Scientist: The binder covers a patch of strands and surrounding loops on a carboxypeptidase regulatory-like domain-containing protein from a Planctomycetales bacterium. It is a helical minibinder of 75 residues.

The target is: MNQRAHRAWWCCVVVCLIASACGKAEYGEKGVVVRGRIVQNGEPLPLDRPDVGLGVVELKLIPQGANDPMDFASARGDGKFEFIGEGQGVKPGTYRLAVLHYKSGPGTDELQGKLDETNTQITLTVPADQMGDAYDAGDVELSEHLQ

The starting binder is: SLSDEELKKLKKEMLKDLEKILKIDPDDVIAIWYYAHILDALNTPKSLKKYRKYMRKFMKVEKKTGYMKALQKNQ

Here is the predicted structure of the unmutated complex.
């Protein structure tokens, strides 16, 4: 797709969005902000220089029955993470949680793919009664899901 | 150790360097990945929105190229 086709397509999308828009509260779909903490044996996973984004625990939220993630988050040095979807949270429902431990960058997943989007058995059920609010999944203990 | 202000400045400098790389090769999956995760580390509402944008770009490019998977295959 060349630049002119992309700009033309984008202009059509913008016009459609403007024509259907009516007030601020009507533009956003509320969801549930999903919080938690990634631990292994009660401790956050070790990371090299997470302060500059080198080491990261990469998290992917995959709707039940889907192959592709719908949201992404990182857990940093204390293990805490937050999924916010498009900004106001994610749709209620059941998700698989992929966990990738890139201790020193993306060359090596220290979990060896055992919790990647293909293999993960971790599920999170995002409750519908928390729409417009937050849900705390608590500690997600990886040792319970490895093996 | 660096203060919060010094870390923020360093992260912005790293983003500038990655922007130069991405100008040369917009589909450099490693550069896209680092760009996204430095934005995540800045941890502002604006930088987190860009983080998600670049993670979606990373996934699209990686699906076509498999470059990061090939890099990681080296056991």
């Amino acid at each position: 797709m060349n630049q002119r086709a992309h700009r033309a397509w984008w202009c059509c999308v913008v016009v459609c969005l403007i024509a259907s828009a009516c007030g601020k509260a009507e533009y956003g779909e509320k969801g549930v902000v999903v919080r938690g903490r990634i631990v292994q044996n009660g401790e956050p996973l070790p990371l090299d220089r997470p302060d500059v984004g080198l080491g990261v625990v990469e998290l992917k939220l995959i709707p039940q029955g889907a192959n592709d993630p719908m949201d992404f988050a990182s857990a940093r040095g204390d293990g805490k993470f937050e999924f916010i979807g498009e900004g106001q949270g994610v749709k209620p429902g059941t998700y698989r949680l992929a966990v990738l431990h890139y201790k020193s960058g993306p060359g090596t997943d220290e979990l060896q793919g055992k919790l990647d989007e293909t293999n993960t058995q971790i599920t999170l059920t995002v409750p519908a009664d928390q729409m417009g609010d937050a849900y705390d999944a608590g500690d997600v203990e990886l040792s319970e899901h490895l093996q | 150790s660096l203060s919060d202000e010094e870390l923020k400045k360093l992260k912005k400098e790293m983003l500038k360097d990655l922007e130069k790389i991405l100008k040369i090769d917009p589909d450099d999956v490693i550069a896209i990945w680092y760009y996204a995760h430095i934005l995540d580390a800045l941890n502002t509402p604006k930088s987190l929105k860009k983080y998600r944008k670049y993670m979606r770009k990373f996934m699209k490019v990686e699906k076509k190229t498999g470059y990061m998977k090939a890099l990681q295959k080296n056991q």

How do they meet?

Colleague: Binder helix 2 lies across the target's V56, E58 and P106. Helix 3 covers target F72 and its acidic neighbours, helix 1 meets the D51 loop, and helix 4 reaches the P106 loop. All structures here are predicted, and every binding outcome is computed from them, not measured. Each mutant is compared with the parent, the best design so far.

Scientist: Is K11E/K63Y likely to harm binding?

Colleague: Yes, it is predicted to be harmful. In helix 1, E11 still touches target V52 but loses lysine's hydrogen bond to the D51 backbone. In helix 3, Y63 gives up the salt bridge to target D68. Both changes remove positive charge near an aspartate, and either could be responsible.

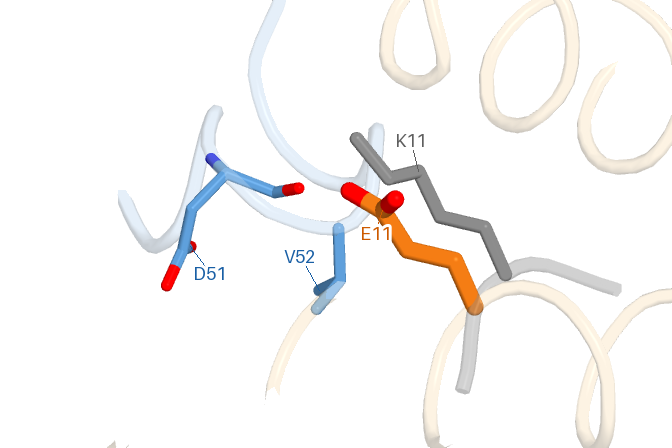
K11E beside target D51 and V52, with the old side chain gray, the new one orange and target residues blue. Throughout, dashed lines are the polar contacts of just the one model drawn; the text goes by what most predictions agree on, which may be fewer bonds.

Scientist: Is W33M/R52L stronger or weaker?

Colleague: Neither; predicted binding is about equal. In helix 2, tryptophan hydrogen-bonds to target E58 and rests on V56, Y102, G105 and P106; methionine keeps only Y102 and P106. In helix 3, leucine trades arginine's contacts with target D71, I84 and G85 for packing on F72. The binder shifts, and new contacts from its H37 and M55 may compensate.

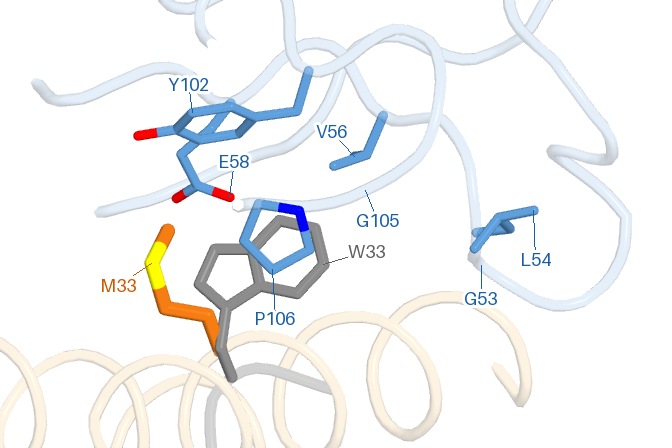
W33M among target V56, E58, Y102 and P106.

Scientist: Does Y34M/Y51A bind less or more avidly than the parent?

Colleague: Less avidly, by prediction. M34 touches target P106 as tyrosine does, but alanine in helix 3 cannot reach target F72. Losing that aromatic packing is a plausible cause, though the binder also moves and its D40 and Q72 lose hydrogen bonds.

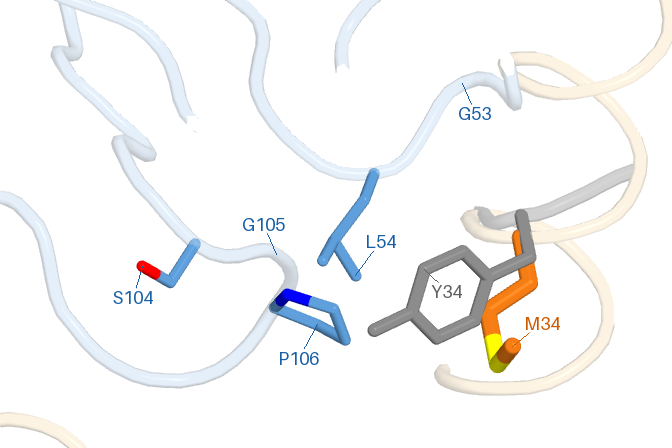
Y34M near target G105 and P106.

Scientist: Could Q75N boost avidity?

Colleague: Yes, it is predicted to. The binder's terminal glutamine has no steady partner, whereas asparagine nestles against target G107 and hydrogen-bonds to its backbone. The shorter amide seems well placed for this exposed glycine. This mutant becomes the parent.

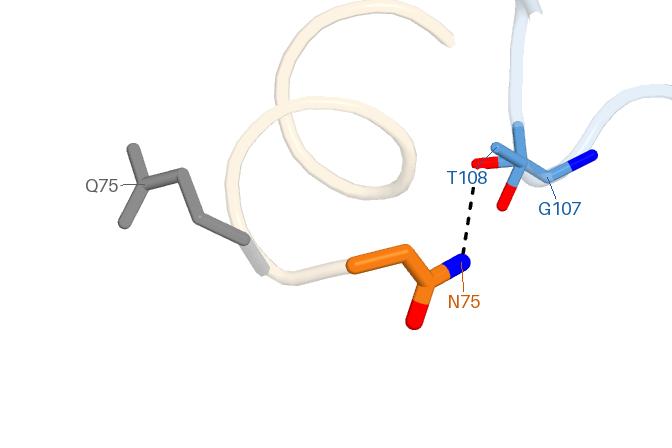
Q75N beside target G107 and T108.

Scientist: What happens with H37N/F58Q?

Colleague: Predicted binding improves. N37 in helix 2 stays on target V56 but gives up histidine's hydrogen bond to E58. Neither residue at binder position 58 has a steady target contact. Binder I30 now reaches target P106, and binder Y51 bonds to the A73 backbone, suggesting a closer fit. Neither change can take sole credit, and both are carried forward.

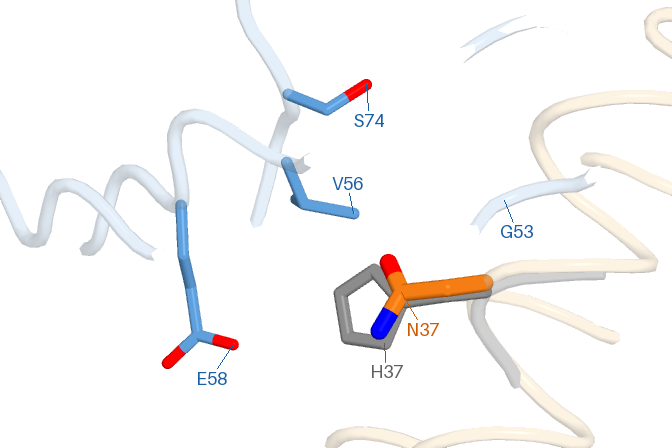
H37N near target V56, E58 and S74.

Scientist: Is R52K likely to be harmful?

Colleague: No, it is expected to be neutral. Lysine keeps the salt bridge to target D71 and bonds to the G85 backbone, replacing arginine's backbone bonds to F72 and E82 and its packing on I84. Either basic residue seems to serve. The parent keeps arginine.

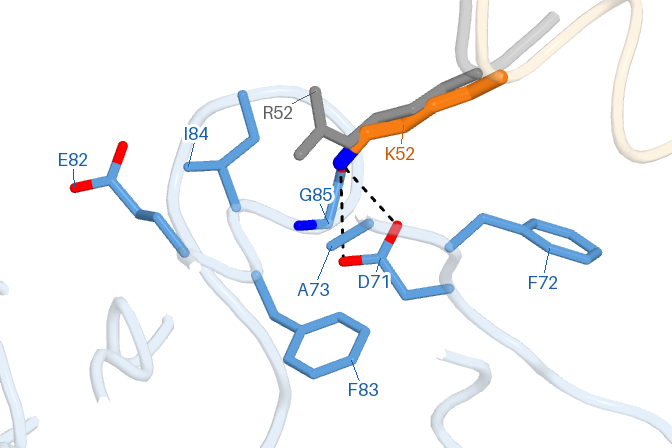
R52K among target D71, F72, E82, I84 and G85.

Scientist: Stronger or weaker for I30Y?

Colleague: Weaker, in the prediction. Both side chains touch target P106 from helix 2, but with tyrosine, binder M68 leaves target Y102 and binder Q72 loses its bond to the P106 backbone. The larger ring may displace helix 4.

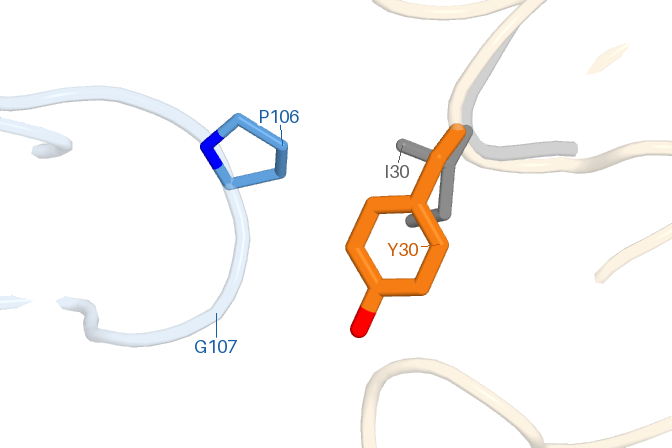
I30Y beside target P106 and G107.

Scientist: Does N37F bind less or more avidly?

Colleague: Far less avidly, as modelled. Phenylalanine keeps target V56 and adds E58 and S74, but puts a bulky nonpolar ring against polar groups. Binder K11, R52 and Q72 all lose contacts, so it may be wedging the surfaces apart.

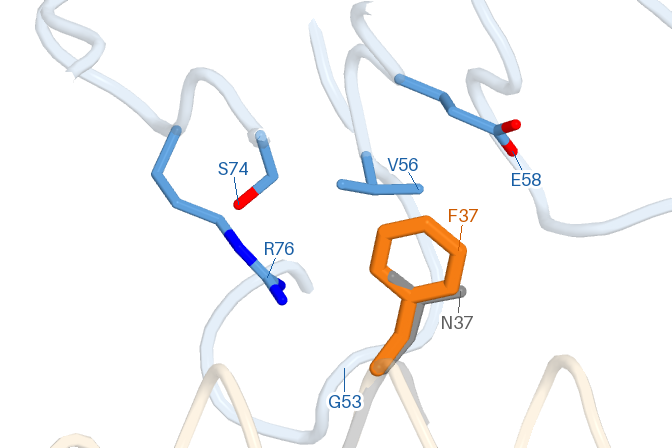
N37F among target V56, E58 and S74.

Scientist: Could W33V/D40T boost binding?

Colleague: No, computed binding falls. Of tryptophan's broad footprint, valine retains only target P106. Further along helix 2, threonine merely touches target S74, losing aspartate's hydrogen bond there and its salt bridge to R76. Both losses could matter.

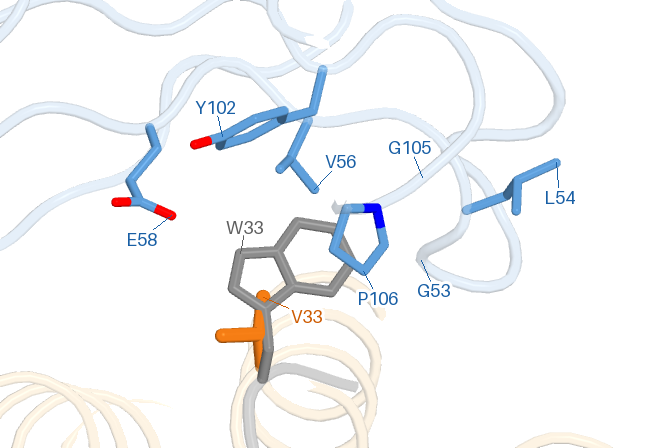
W33V amid target V56, E58, Y102 and P106.

Scientist: What happens when the binder carries K11E/K69R?

Colleague: Modelled binding deteriorates sharply. E11 only grazes target D51, without the backbone bond or V52 packing, and the like charges may repel. Position 69 in helix 4 has no steady target contact either way. K11E again accompanies a decline, though again not alone.

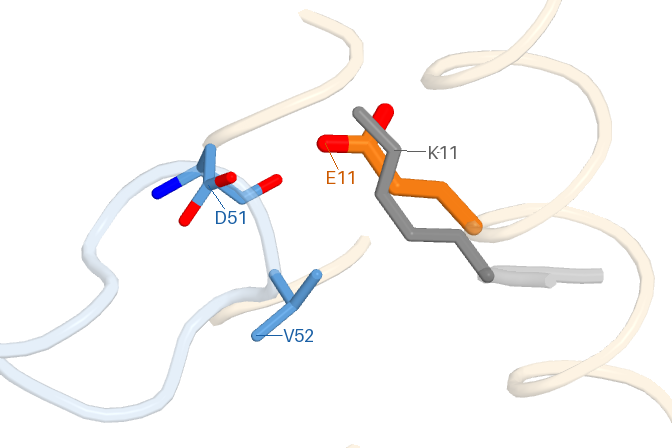
K11E near target D51 and V52.

Scientist: Is N43D/K73A likely to be harmful?

Colleague: No, it is predicted to be beneficial. In the binder loop after helix 2, N43 hydrogen-bonds to target R76, and aspartate turns that into a salt bridge. Neither K73 nor A73 in the binder engages the target steadily. The charge pairing is the likelier explanation, but it is not isolated. This pair joins the parent.

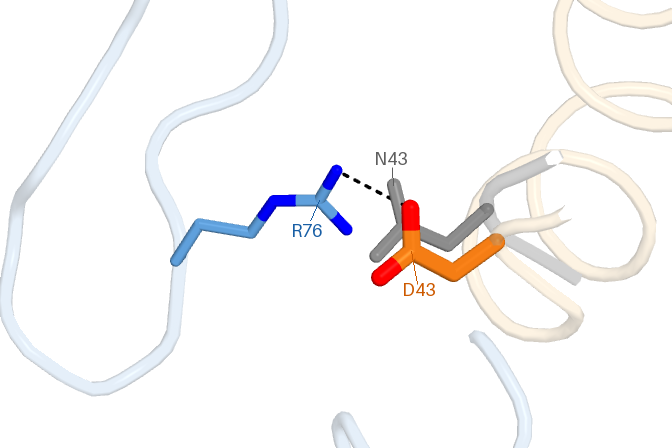
N43D beside target R76.

Scientist: Is A41E/N75T stronger or weaker?

Colleague: Much weaker, by prediction. E41 in helix 2 gains a salt bridge to target R76 but abandons alanine's packing on V52. T75 loses the backbone bond to target G107 and only brushes that loop. The new charge pair apparently cannot repay these losses.

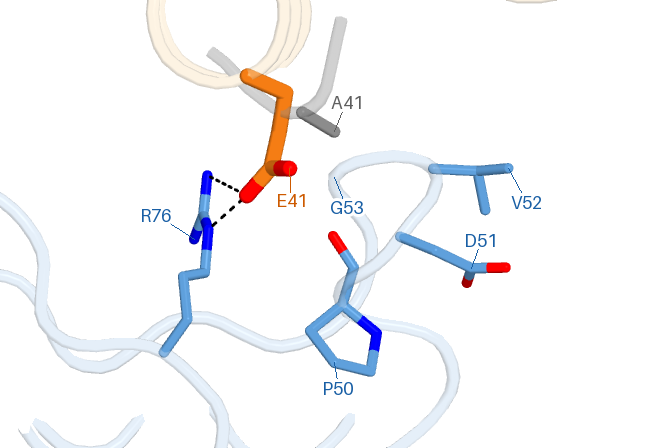
A41E near target V52 and R76.

Scientist: Does D43L/L48R bind less or more avidly?

Colleague: Less avidly, the prediction says. Leucine at 43 forfeits the salt bridge to target R76. In helix 3, L48 hardly reaches R76, while R48 pairs with target E82. That exchange may be a poor one, although binder R52 and M68 also lose packing.

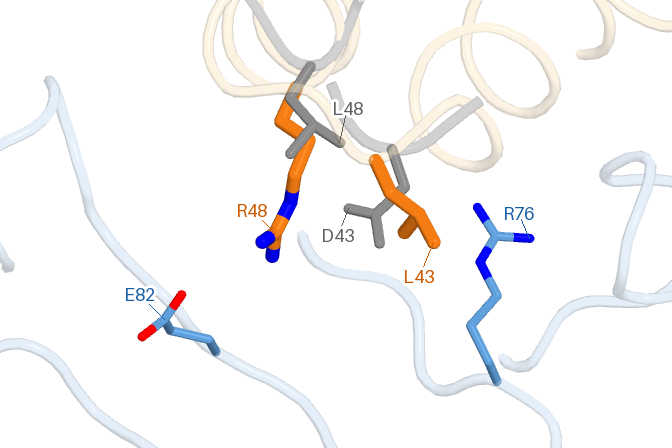
D43L and L48R with target R76 and E82.

Scientist: Could N37M/Y51R boost avidity?

Colleague: No, it is predicted to reduce binding greatly. M37 keeps target V56 but loses G53. R51 still lies on target F72 and adds a bond to its backbone. Yet the binder shifts, and its K11, M14 and A41 all leave target V52. Bulk at 37 is again a suspect, as is the lost ring at 51.

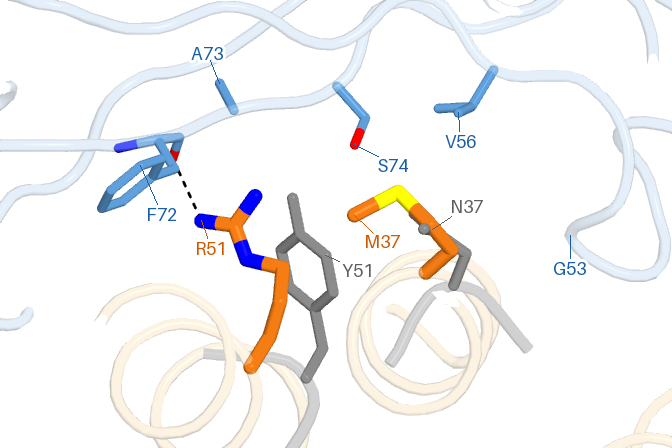
N37M and Y51R near target G53, V56 and F72.

Scientist: What happens with Y34P/R52D?

Colleague: Binding is expected to deteriorate severely, and no reliable bound arrangement emerges, so the new contacts are unknown. Proline replaces a ring resting on target P106 and could disrupt helix 2. Aspartate puts negative charge where arginine pairs with target D71.

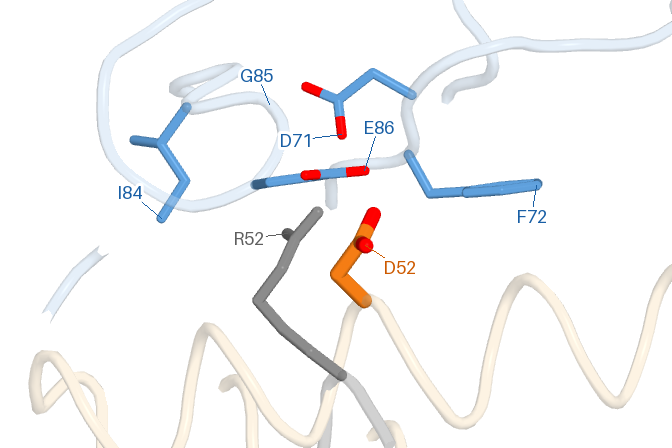
R52D with target D71, F72 and E86.

Scientist: Is D40S/Q58F likely to be harmful?

Colleague: Yes, it is predicted to be very harmful. Serine keeps the hydrogen bond to target S74, and the restored binder F58 has no steady target contact. Binder A41 and R52 lose their hold on target V52 and F72, respectively. Removing an acid near target R76 may matter, but the contacts hardly explain so large a drop.

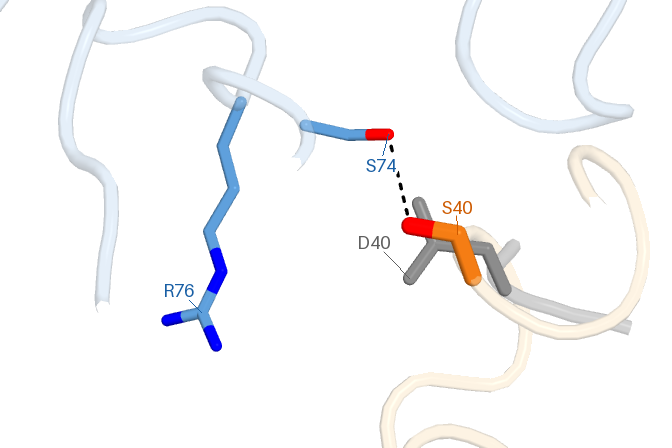
D40S near target S74 and R76.

Scientist: Stronger or weaker for K69D?

Colleague: Far weaker, as computed, although neither side chain contacts the target steadily. Binder M14 and A41 leave target V52, and binder Y51 leaves F72. Added negative charge or a less stable helix 4 could contribute, but neither explains the decline with K69R, where K11E is also present. The cause remains unclear.

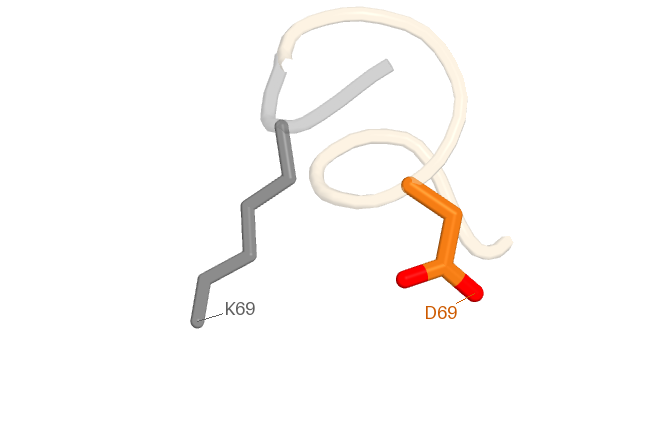
K69D, with the old binder laid onto the new pose and no target residue close enough to draw.

Scientist: Does R52L/M68R bind less or more avidly?

Colleague: It is expected to bind far less avidly. L52 keeps only its packing on target F72. In helix 4, R68 gives up methionine's packing on target Y102 and P106, pairing with E117 but approaching the positive K60. Since R52L is tolerated alongside W33M, suspicion falls on M68R, though the parents differ.

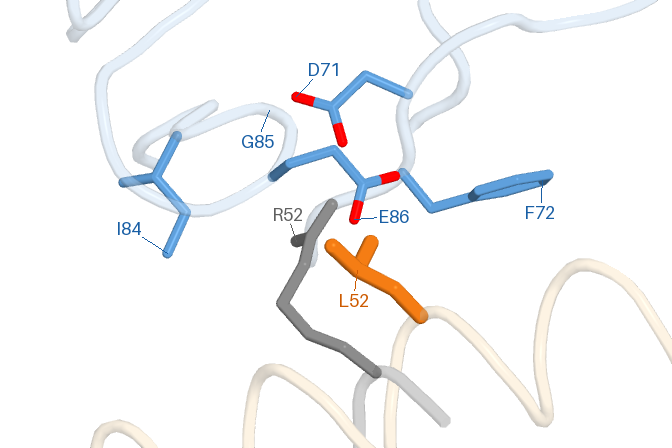
R52L near target D71, F72 and I84.

Scientist: Which design comes out best overall?

Colleague: The one carrying H37N/N43D/F58Q/K73A/Q75N. It is predicted to bind far better than the start, with a confidently modelled interface.

Its sequence is: SLSDEELKKLKKEMLKDLEKILKIDPDDVIAIWYYANILDALDTPKSLKKYRKYMRKQMKVEKKTGYMKALQANN

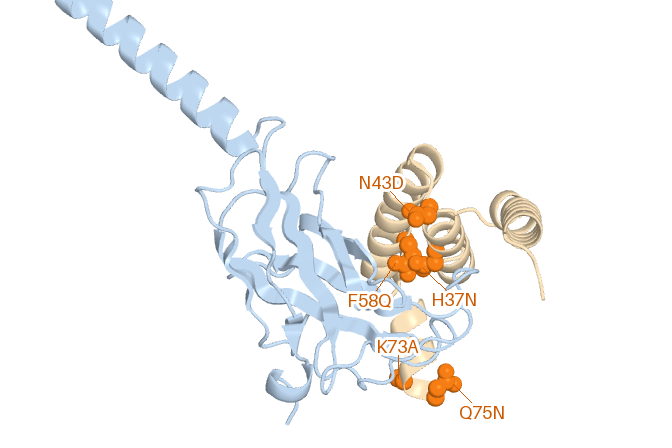
The whole final complex, with the target pale blue, the binder pale orange and side chains that differ from the start as orange spheres.

Scientist: So what does this target want from a binder?

Colleague: The predictions favor nonpolar packing in three places. Binder I30, W33, Y34 and M68 gather around target P106, with W33 and M68 also on Y102. Binder Y51, M55 and M59 cover target F72, and binder M14 and A41 meet V52. Methionine at 33 is tolerated, at least with R52L.

Around that packing, they favor matched charges: binder K11 by target D51, arginine or lysine at 52 by D71, binder R56 by E86, binder K63 by D68, and binder D43 by R76. Binder D40 bonds to target S74. Asparagine suits binder position 75, against the target's G107 backbone, and position 37, where room seems limited.

They disfavor large nonpolar side chains at binder position 37, tyrosine at 30 and aspartate at 69. On evidence from paired changes, they also disfavor acids at 11, 41 and 52, proline at 34, arginine at 68, and small residues at 33 and 51. An added salt bridge is no predicted gain if existing packing and bonds are lost with it.